The target is ribonuclease VapC from Verrucomicrobiota.

Target sequence: MVCADSSLLLKLYLREPETPAALAALNNVAGPVIFTPLHRLEIVNAIRRNLASQRIHRRQAQSALQTLRSDLRSGFYLQPPLDWTRVFQRAHQLSRKHARRLLVRSLDLLHVALALELGATEFLTFDDRQKQTASAEGLKVAP

Starting nanobody, numbered sequentially along its chain: EVQLVESGGGVVQPGGSLRLSCVASRILSAIQPMAWYRQTPGNQRDWLATIEGLDETTYADSVKGRFTVSRDNAKNTVYLQMNSLRPEDTALYYCRDEVNDYWGQGTLVTVSS

Computed backbone of the complex, before any changes:
């Protein structure tokens, strides 16, 4: 199983210069890509905010949401059940262990915590501090 | 690693139709650009059609109006519908992953009477 930061997954639905690198990383992983209610909230909210700020047009926002819906239906994503109490407990453990030295933010820790709780083996992000946190916990990081 | 397998090639008479399929070994996001190419002996592979997203398609002039590329993400499959086939369409047809530059083994189409 593979977990990815929401900002990396967002690049699939709102194109950025890093989109080819995100696709390449997602295509080279061993196993399914995890999608959680946290990813849904962050990705959908980001699309809404981009529309509200006029960074994208209504048609682009509709296309992004339609494509996300298609990937959820096709089985591109795995949507496992998650014990969020345990995820937050693990996030607190990561905070105690890493936050002072690596200056990681709470949401960055939460994404690593959910990956560990689900038994993911790989963690995809463009964020260097998140990579260092995930790598220190034994996750294979990319890109 | 993504592996691609083409199928649906065969022998058909001029004016006939065939539908080619390409299945990826991993389920791909709908935004993954996928393309069809063909090759005759002694020649380079010629680009025919590309699909990106759910329905964003482009075509080479030589096949525009006769060939249609499509995808069914529920089946993890890209299709090439070929109509009004001509003897000059005889070739080995390839599916390509445009992100990783990976090719299938190809499927042979022969158009002859």
């Amino acid at each position: 199983m593979v977990c990815a930061d929401s900002s990396l997954l967002l690049k699939l639905y709102l194109r950025e210069p890093e989109t080819p690198a995100a696709l390449a990383a997602l295509n080279n992983v061993a196993g399914p890509v995890i999608f959680t209610p946290l990813h849904r909230l962050e990705i959908v909210n980001a699309i809404r905010r981009n529309l509200a700020s006029q960074r994208i047009h209504r048609r682009q926002a509709q296309s992004a949401l339609q494509t996300l819906r298609s990937d959820l239906r096709s089985g591109f994503y795995l949507q496992p059940p998650l014990d969020w109490t345990r995820v937050f407990q693990r996030a607190h453990q990561l905070s105690r262990k890493h936050a002072r030295r690596l200056l990681v933010r709470s949401l960055d820790l939460l994404h690593v915590a959910l990956a560990l709780e689900l038994g993911a083996t790989e963690f995809l992000t463009f964020d260097d501090r998140q990579k260092q946190t995930a790598s220190a916990e034994g996750l294979k990081v990319a890109p | 690693e993504v592996q691609l397998v083409e199928s649906g090639g065969g022998v058909v008479q001029p004016g006939g139709s065939l539908r080619l399929s390409c299945v990826a070994s991993r389920i791909l996001s709908a935004i993954q650009p996928m393309a069809w190419y063909r090759q005759t002996p002694g020649n380079q592979r010629d680009w025919l059609a590309t699909i990106e997203g759910l329905d964003e398609t482009t075509y080479a002039d030589s096949v525009k109006g006769r060939f249609t590329v499509s995808r069914d993400n529920a089946k993890n499959t890209v299709y090439l519908q070929m109509n009004s086939l001509r003897p000059e369409d005889t070739a080995l047809y390839y599916c390509r992953d445009e992100v990783n530059d990976y090719w299938g083994q190809g499927t042979l189409v022969t158009v002859s009477s």

Every structure and binding effect described here is a computed prediction, and none is a measurement.

## Variant 1: positions 26, 27 and 31

Problem: In the binder's CDR1 loop, R26 hydrogen-bonds to the target backbone at N27, V29 and G31. Binder I27 rests on target S74, G75 and F76, and I31 on target L12 and L23. Can you tell me whether R26I+I27L+I31Q affects binding?

Solution: It seems to: predicted binding weakens, so the start remains the working design. I26 only leans on target N27, L27 loses target S74, and Q31 gives up target L23 while hydrogen-bonding to R15 and T67. The new polar contacts probably cannot repay the lost backbone bonds and hydrophobic packing.

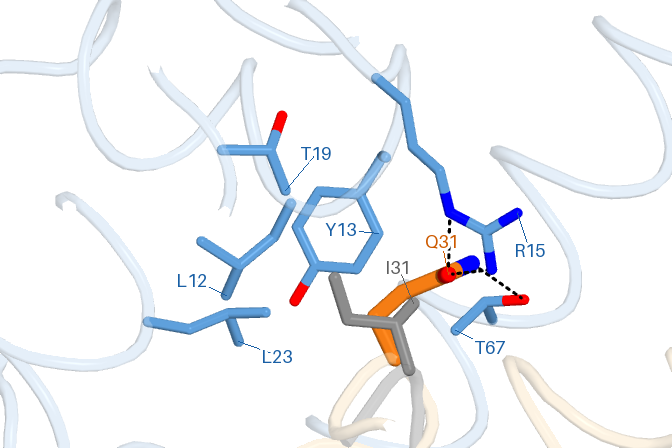
I31Q near target L12, R15, L23 and T67, with the old side chain gray, the new one orange and target residues blue. Throughout, dashed lines are the polar contacts of just the one model drawn; the text goes by what most predictions agree on, which may be fewer bonds.

## Variant 2: positions 27 and 29

Problem: Binder I27 covers the target's S74–F76 stretch, while S29 hydrogen-bonds to target D71 and touches F76. What is your call on I27T+S29D: keep, cut or indifferent?

Solution: Cut; predicted binding worsens sharply, and no reliable pose emerges. Threonine offers F76 less hydrophobic surface, and aspartate may repel D71. Either could be responsible.

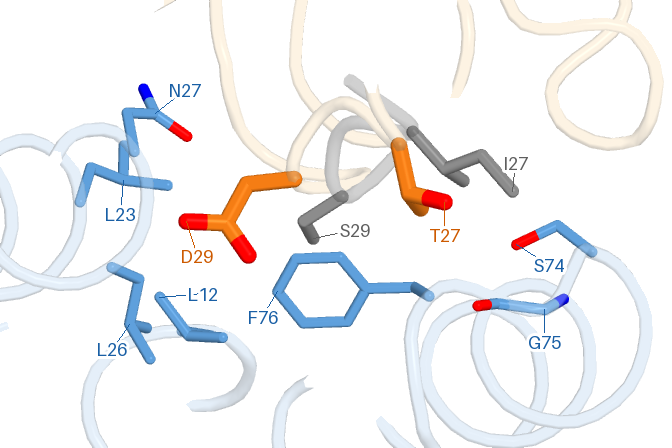
I27T+S29D laid onto the earlier pose, near target S74, G75 and F76.

## Variant 3: positions 100 and 101

Problem: In CDR3, binder N100 only grazes target A24, N27 and N28, and D101 makes no lasting contact. Is N100S+D101G harmful or helpful?

Solution: Helpful, by prediction, and this becomes the working design. Neither new residue holds on to the target, so contacts do not explain the gain. Smaller side chains may let the loop settle more easily.

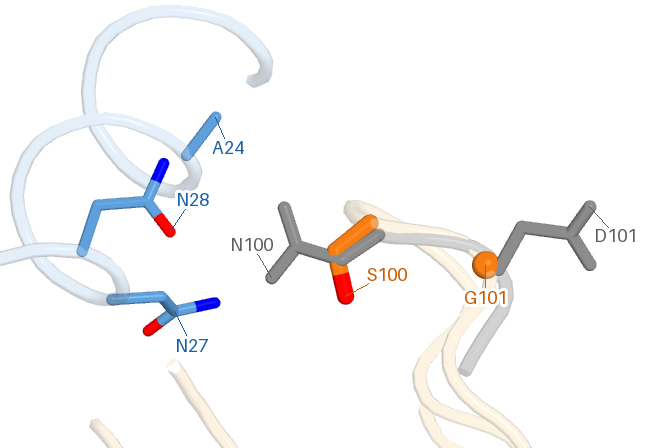
N100S+D101G beside target A24, N27 and N28.

## Variant 4: positions 53 and 97

Problem: Binder G53 in CDR2 brushes target R15, and D97 in CDR3 brushes target N27. How does G53P+D97Q look for binding?

Solution: Poor; modelled binding deteriorates, and the variant is dropped. Q97 and the backbone of binder V2 gain hydrogen bonds to target N27, and some packing appears elsewhere. But binder Q32 loses its bond to N27, and binder E52 and E56 lose their salt bridges to R15. Proline may be reshaping CDR2 at a net cost.

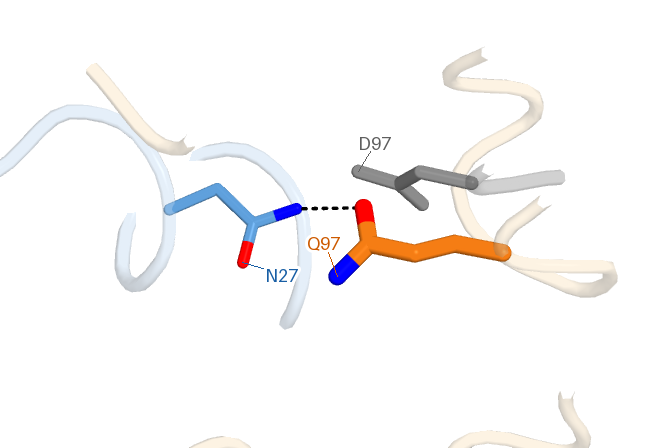
D97Q next to target N27.

## Variant 5: positions 29 and 99

Problem: Binder S29 meets target D71 and F76, and V99 lies against helical target residues L23 and A24. Does S29L+V99L weaken or strengthen the grip?

Solution: It greatly weakens the predicted grip, leaving no trustworthy pose. Leucine may be too bulky at 29 or the wrong shape at 99; the pair cannot tell us which.

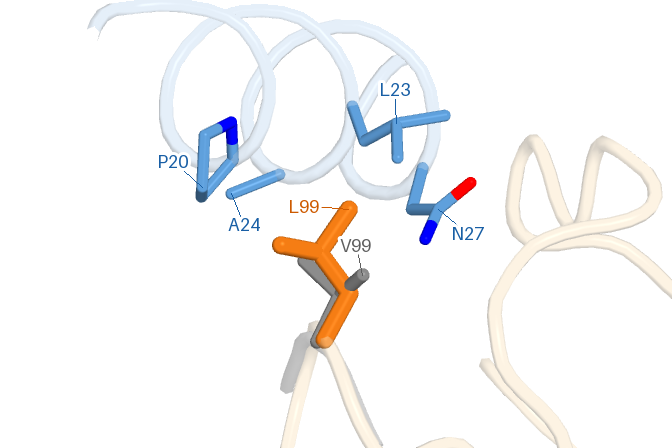
V99L placed on the earlier pose, with target P20, L23, A24 and N27.

## Variant 6: positions 26, 33 and 56

Problem: Binder R26 touches target N27 and bonds to the backbone of V29 and G31. Binder P33 skims target L23, and E56 pairs with target R15. Would you say R26W+P33G+E56S affects binding?

Solution: It seems to: computed binding falls steeply, with no settled pose. Tryptophan cannot reproduce arginine's several hydrogen bonds, glycine may loosen CDR1, and serine cannot form a salt bridge. Their shares of the loss are unknown.

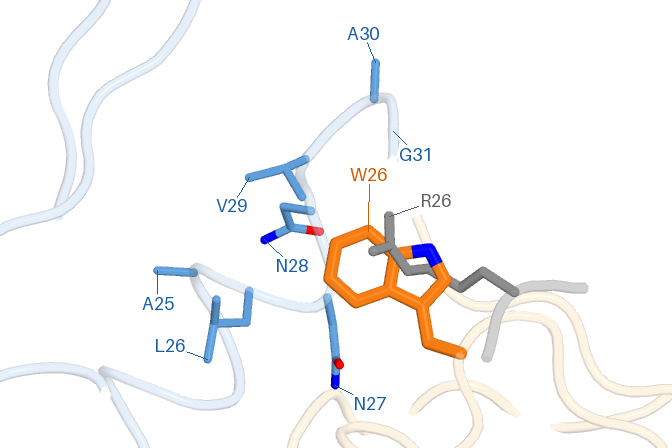
R26W overlaid on the earlier pose, near target N27, V29 and G31.

## Variant 7: positions 31 and 32

Problem: Binder I31 nestles against target L12 and L23, and Q32 hydrogen-bonds to target N27. Your call on I31Y+Q32L: keep, cut or indifferent?

Solution: Cut; binding is predicted to be far worse, and the binder's placement becomes uncertain. Tyrosine may overfill the space beside the two target leucines, while L32 has no side-chain group to bond with N27.

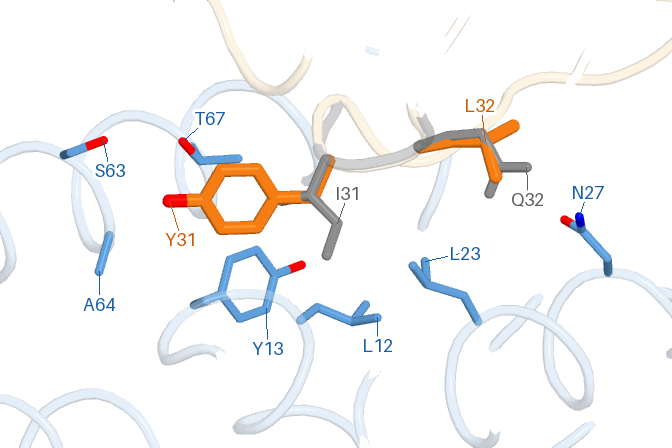
I31Y+Q32L with target L12, Y13, L23 and N27.

## Variant 8: positions 28, 32 and 97

Problem: Binder L28 lightly touches target N27, D71 and F76. Binder Q32 bonds to that same N27, which D97 just reaches. Is L28P+Q32D+D97P harmful or helpful?

Solution: Very harmful, apparently: the prediction finds no convincing pose. Two prolines could distort the loop backbones, and D32 puts a charge near the target's hydrophobic L23.

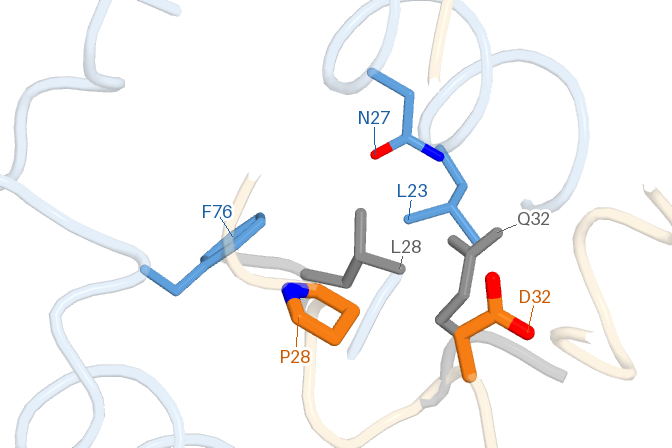
L28P+Q32D near target L23, N27 and F76.

## Variant 9: positions 31 and 33

Problem: Binder I31 sits on target L12 and L23, with P33 at the fringe of L23. How does I31N+P33V look?

Solution: Very poor; predicted binding drops heavily, without a dependable pose. Asparagine brings a polar amide to a hydrophobic patch, and valine removes proline's backbone restraint. Both are plausible costs.

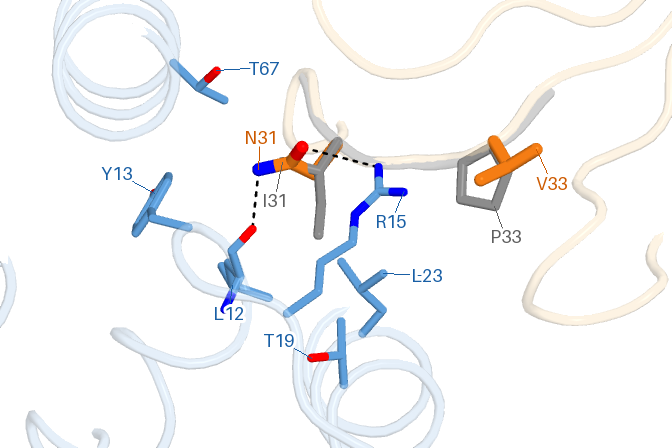
I31N+P33V among target L12, R15, L23 and T67.

## Variant 10: positions 28, 31 and 97

Problem: Binder L28 and D97 have only glancing target contacts, whereas I31 presses on target L12 and L23. Does L28Q+I31L+D97E weaken or strengthen the grip?

Solution: It weakens the modelled grip severely, and no clear pose survives. Leucine keeps position 31 hydrophobic, so its branching may matter. Alternatively, L28 or D97 may support loop shape in ways that target contacts do not reveal.

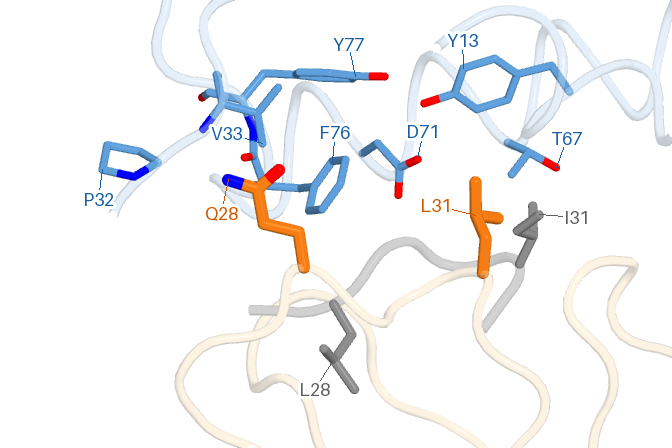
L28Q+I31L set onto the earlier pose, near target T67, D71 and F76.

## Variant 11: positions 28 and 53

Problem: Binder L28 skirts target N27, D71 and F76, and G53 skirts target R15. Can you tell me whether L28S+G53H affects binding?

Solution: It seems to: expected binding is much weaker, and the pose is unresolved. Such faint contacts do not explain the loss. L28 may brace CDR1, or CDR2 may need glycine's small size and flexibility.

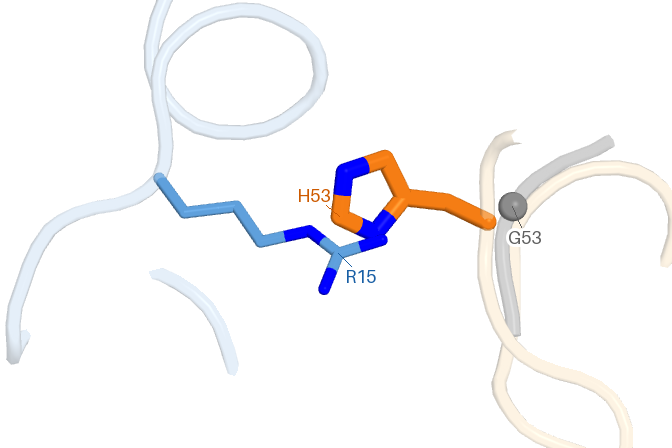
G53H superimposed on the earlier pose, beside target R15.

## Variant 12: positions 29, 99 and 102

Problem: Binder S29 engages target D71 and F76, V99 covers target L23 and A24, and Y102 grazes target N28. Keep, cut or indifferent on S29T+V99L+Y102G?

Solution: Cut; predicted binding worsens. T29 preserves serine's contacts and L99 adds target P20, but G102 loses touch and binder R26 loses its bond to the target's G31 backbone. More contact at one position does not guarantee a better whole. Since L99 allows a pose here, S29L looks the likelier culprit in variant 5.

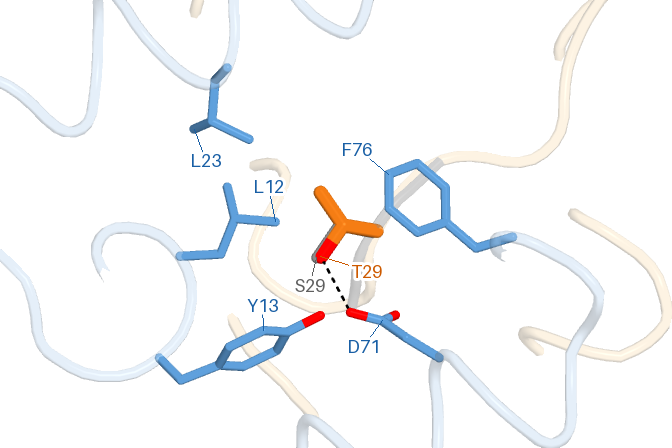
S29T near target D71 and F76.

## Variant 13: positions 52 and 99

Problem: Binder E52 forms a salt bridge with target R15, and V99 rests on target L23 and A24. Is E52I+V99I harmful or helpful?

Solution: Helpful, the prediction says, and both swaps enter the working design. I52 hardly reaches R15, while I99 extends to target P20. Binder L54 gains target S70, and framework N73 gains hydrogen bonds to target D71 and the S70 backbone. Isoleucine keeps valine's branching near the backbone, which may suit this helix better than leucine does, though E52I could also account for the gain.

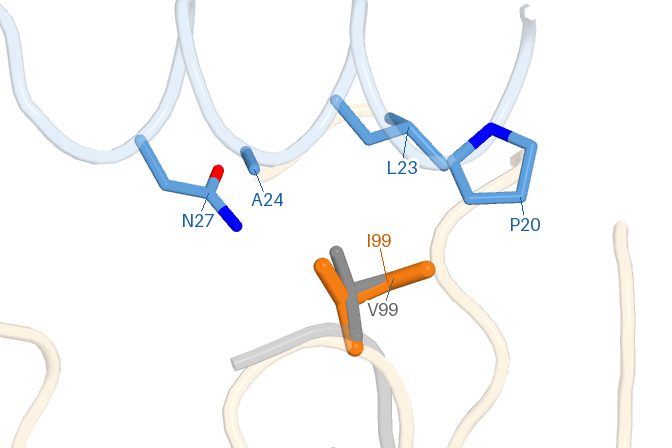
V99I against target P20, L23, A24 and N27.

## Variant 14: positions 26 and 54

Problem: Binder R26 now bonds to the target backbone at L26, N27 and V29, and L54 lies on target Q66 and S70. How does R26K+L54F look for binding?

Solution: Promising: computed binding improves, and the pair is carried forward. K26 keeps all of those bonds, probably because lysine, unlike isoleucine or tryptophan, offers backbone carbonyls a flexible, positive donor. F54 rests on S70 alone, and binder N73 loses its bond to the S70 backbone, so the contacts leave the gain unexplained.

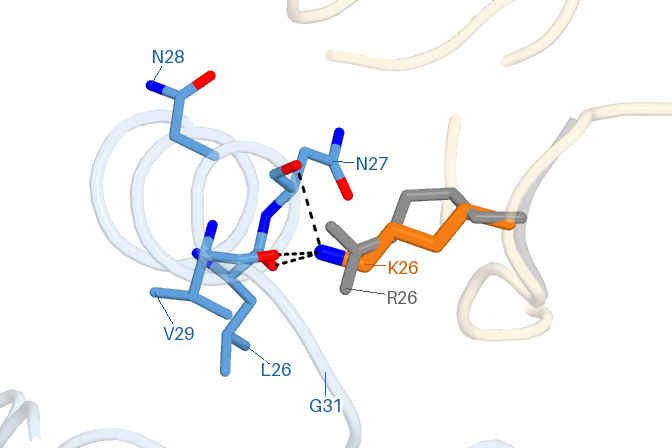
R26K beside target L26, N27 and V29.

## Variant 15: positions 30, 33 and 97

Problem: The backbone of binder A30 hydrogen-bonds to target D71, while P33 and D97 lightly meet target L23 and N27, respectively. Does A30V+P33I+D97S weaken or strengthen the grip?

Solution: It weakens the predicted grip drastically, and no credible pose remains. Valine may crowd the close approach to D71. Positions 33 and 97 have also changed only in losing variants, so either may matter for loop shape.

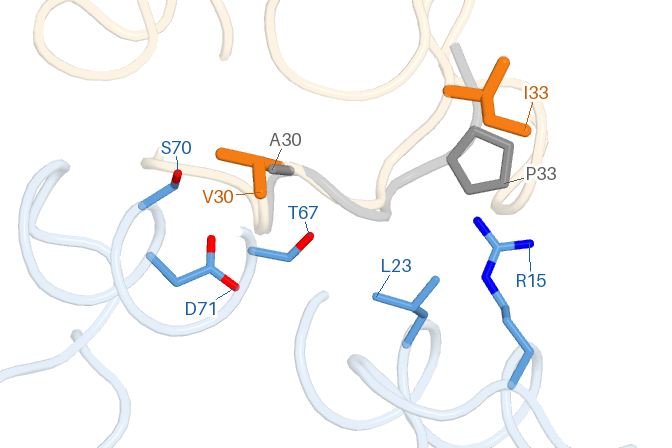
A30V+P33I near target L23, T67, S70 and D71.

## Variant 16: positions 29, 32 and 56

Problem: Binder S29 bonds to target D71 and touches F76, Q32 bonds to target N27, and E56 pairs with target R15. Would you say S29P+Q32M+E56P affects binding?

Solution: It seems to: predicted binding improves, giving a new working design. P29 keeps F76 without the D71 bond, and M32 lies across L23 and N27. P56 leaves the target, but binder D55 takes up the R15 salt bridge. Binder F54 adds target Q66 and T67, while I31 loses a contact with R15. Compact proline may steady CDR1, and flexible methionine may fit where leucine or aspartate would not, though no swap is tested alone.

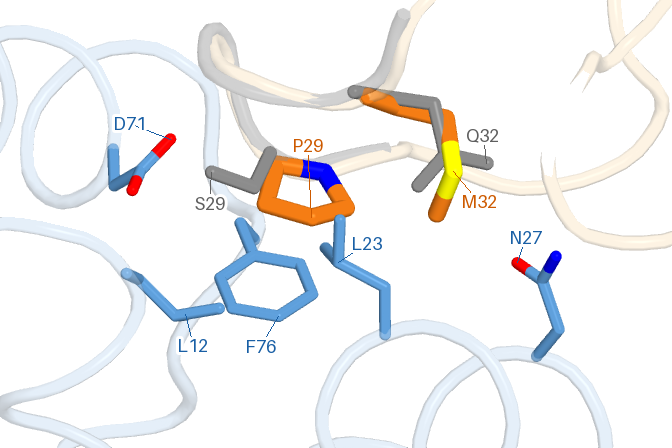
S29P+Q32M with target L23, N27, D71 and F76.

## What the target wants

Variant 16 is the best design overall, with a confidently modelled interface and far better predicted binding than the start. It carries R26K+S29P+Q32M+E52I+L54F+E56P+V99I+N100S+D101G.

Final sequence: EVQLVESGGGVVQPGGSLRLSCVASKILPAIMPMAWYRQTPGNQRDWLATIIGFDPTTYADSVKGRFTVSRDNAKNTVYLQMNSLRPEDTALYYCRDEISGYWGQGTLVTVSS

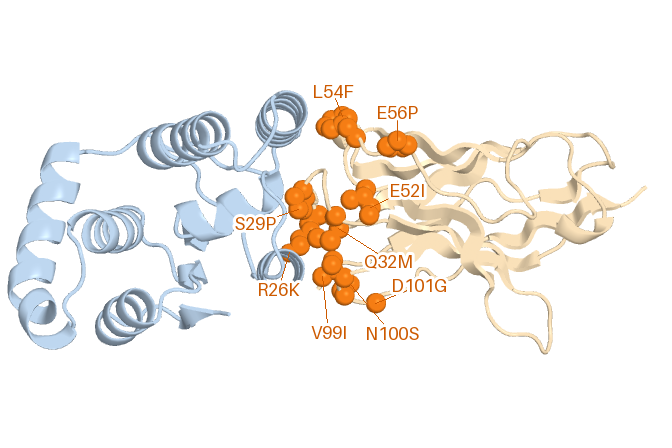
The final complex, with the target pale blue, the binder pale orange and side chains that differ from the start as orange spheres.

The predictions favor well-fitted hydrophobic side chains over two target patches. Binder I31, M32 and I99 cover the helical surface of L12, P20, L23 and A24, while binder I27 and compact P29 cover the loop around F76. Binder F54 adds packing on target Q66, T67 and S70.

Around these, they favor a few polar anchors: a positive donor at binder 26 for the target's L26–V29 backbone, small A30 bringing its backbone to target D71, and a CDR2 acid for target R15. Binder N73 and D97 hydrogen-bond to target S70 and N27. Small residues suit binder 100 and 101.

The predictions argue against hydrophobic replacements at binder 26, aspartate or leucine at 29 and 32, and any of the replacements tried for I27 or I31. They also favor leaving binder L28, P33, G53 and D97 alone, despite their modest contacts. Because swaps always come in groups, these preferences are inferences about combinations rather than verdicts on single residues.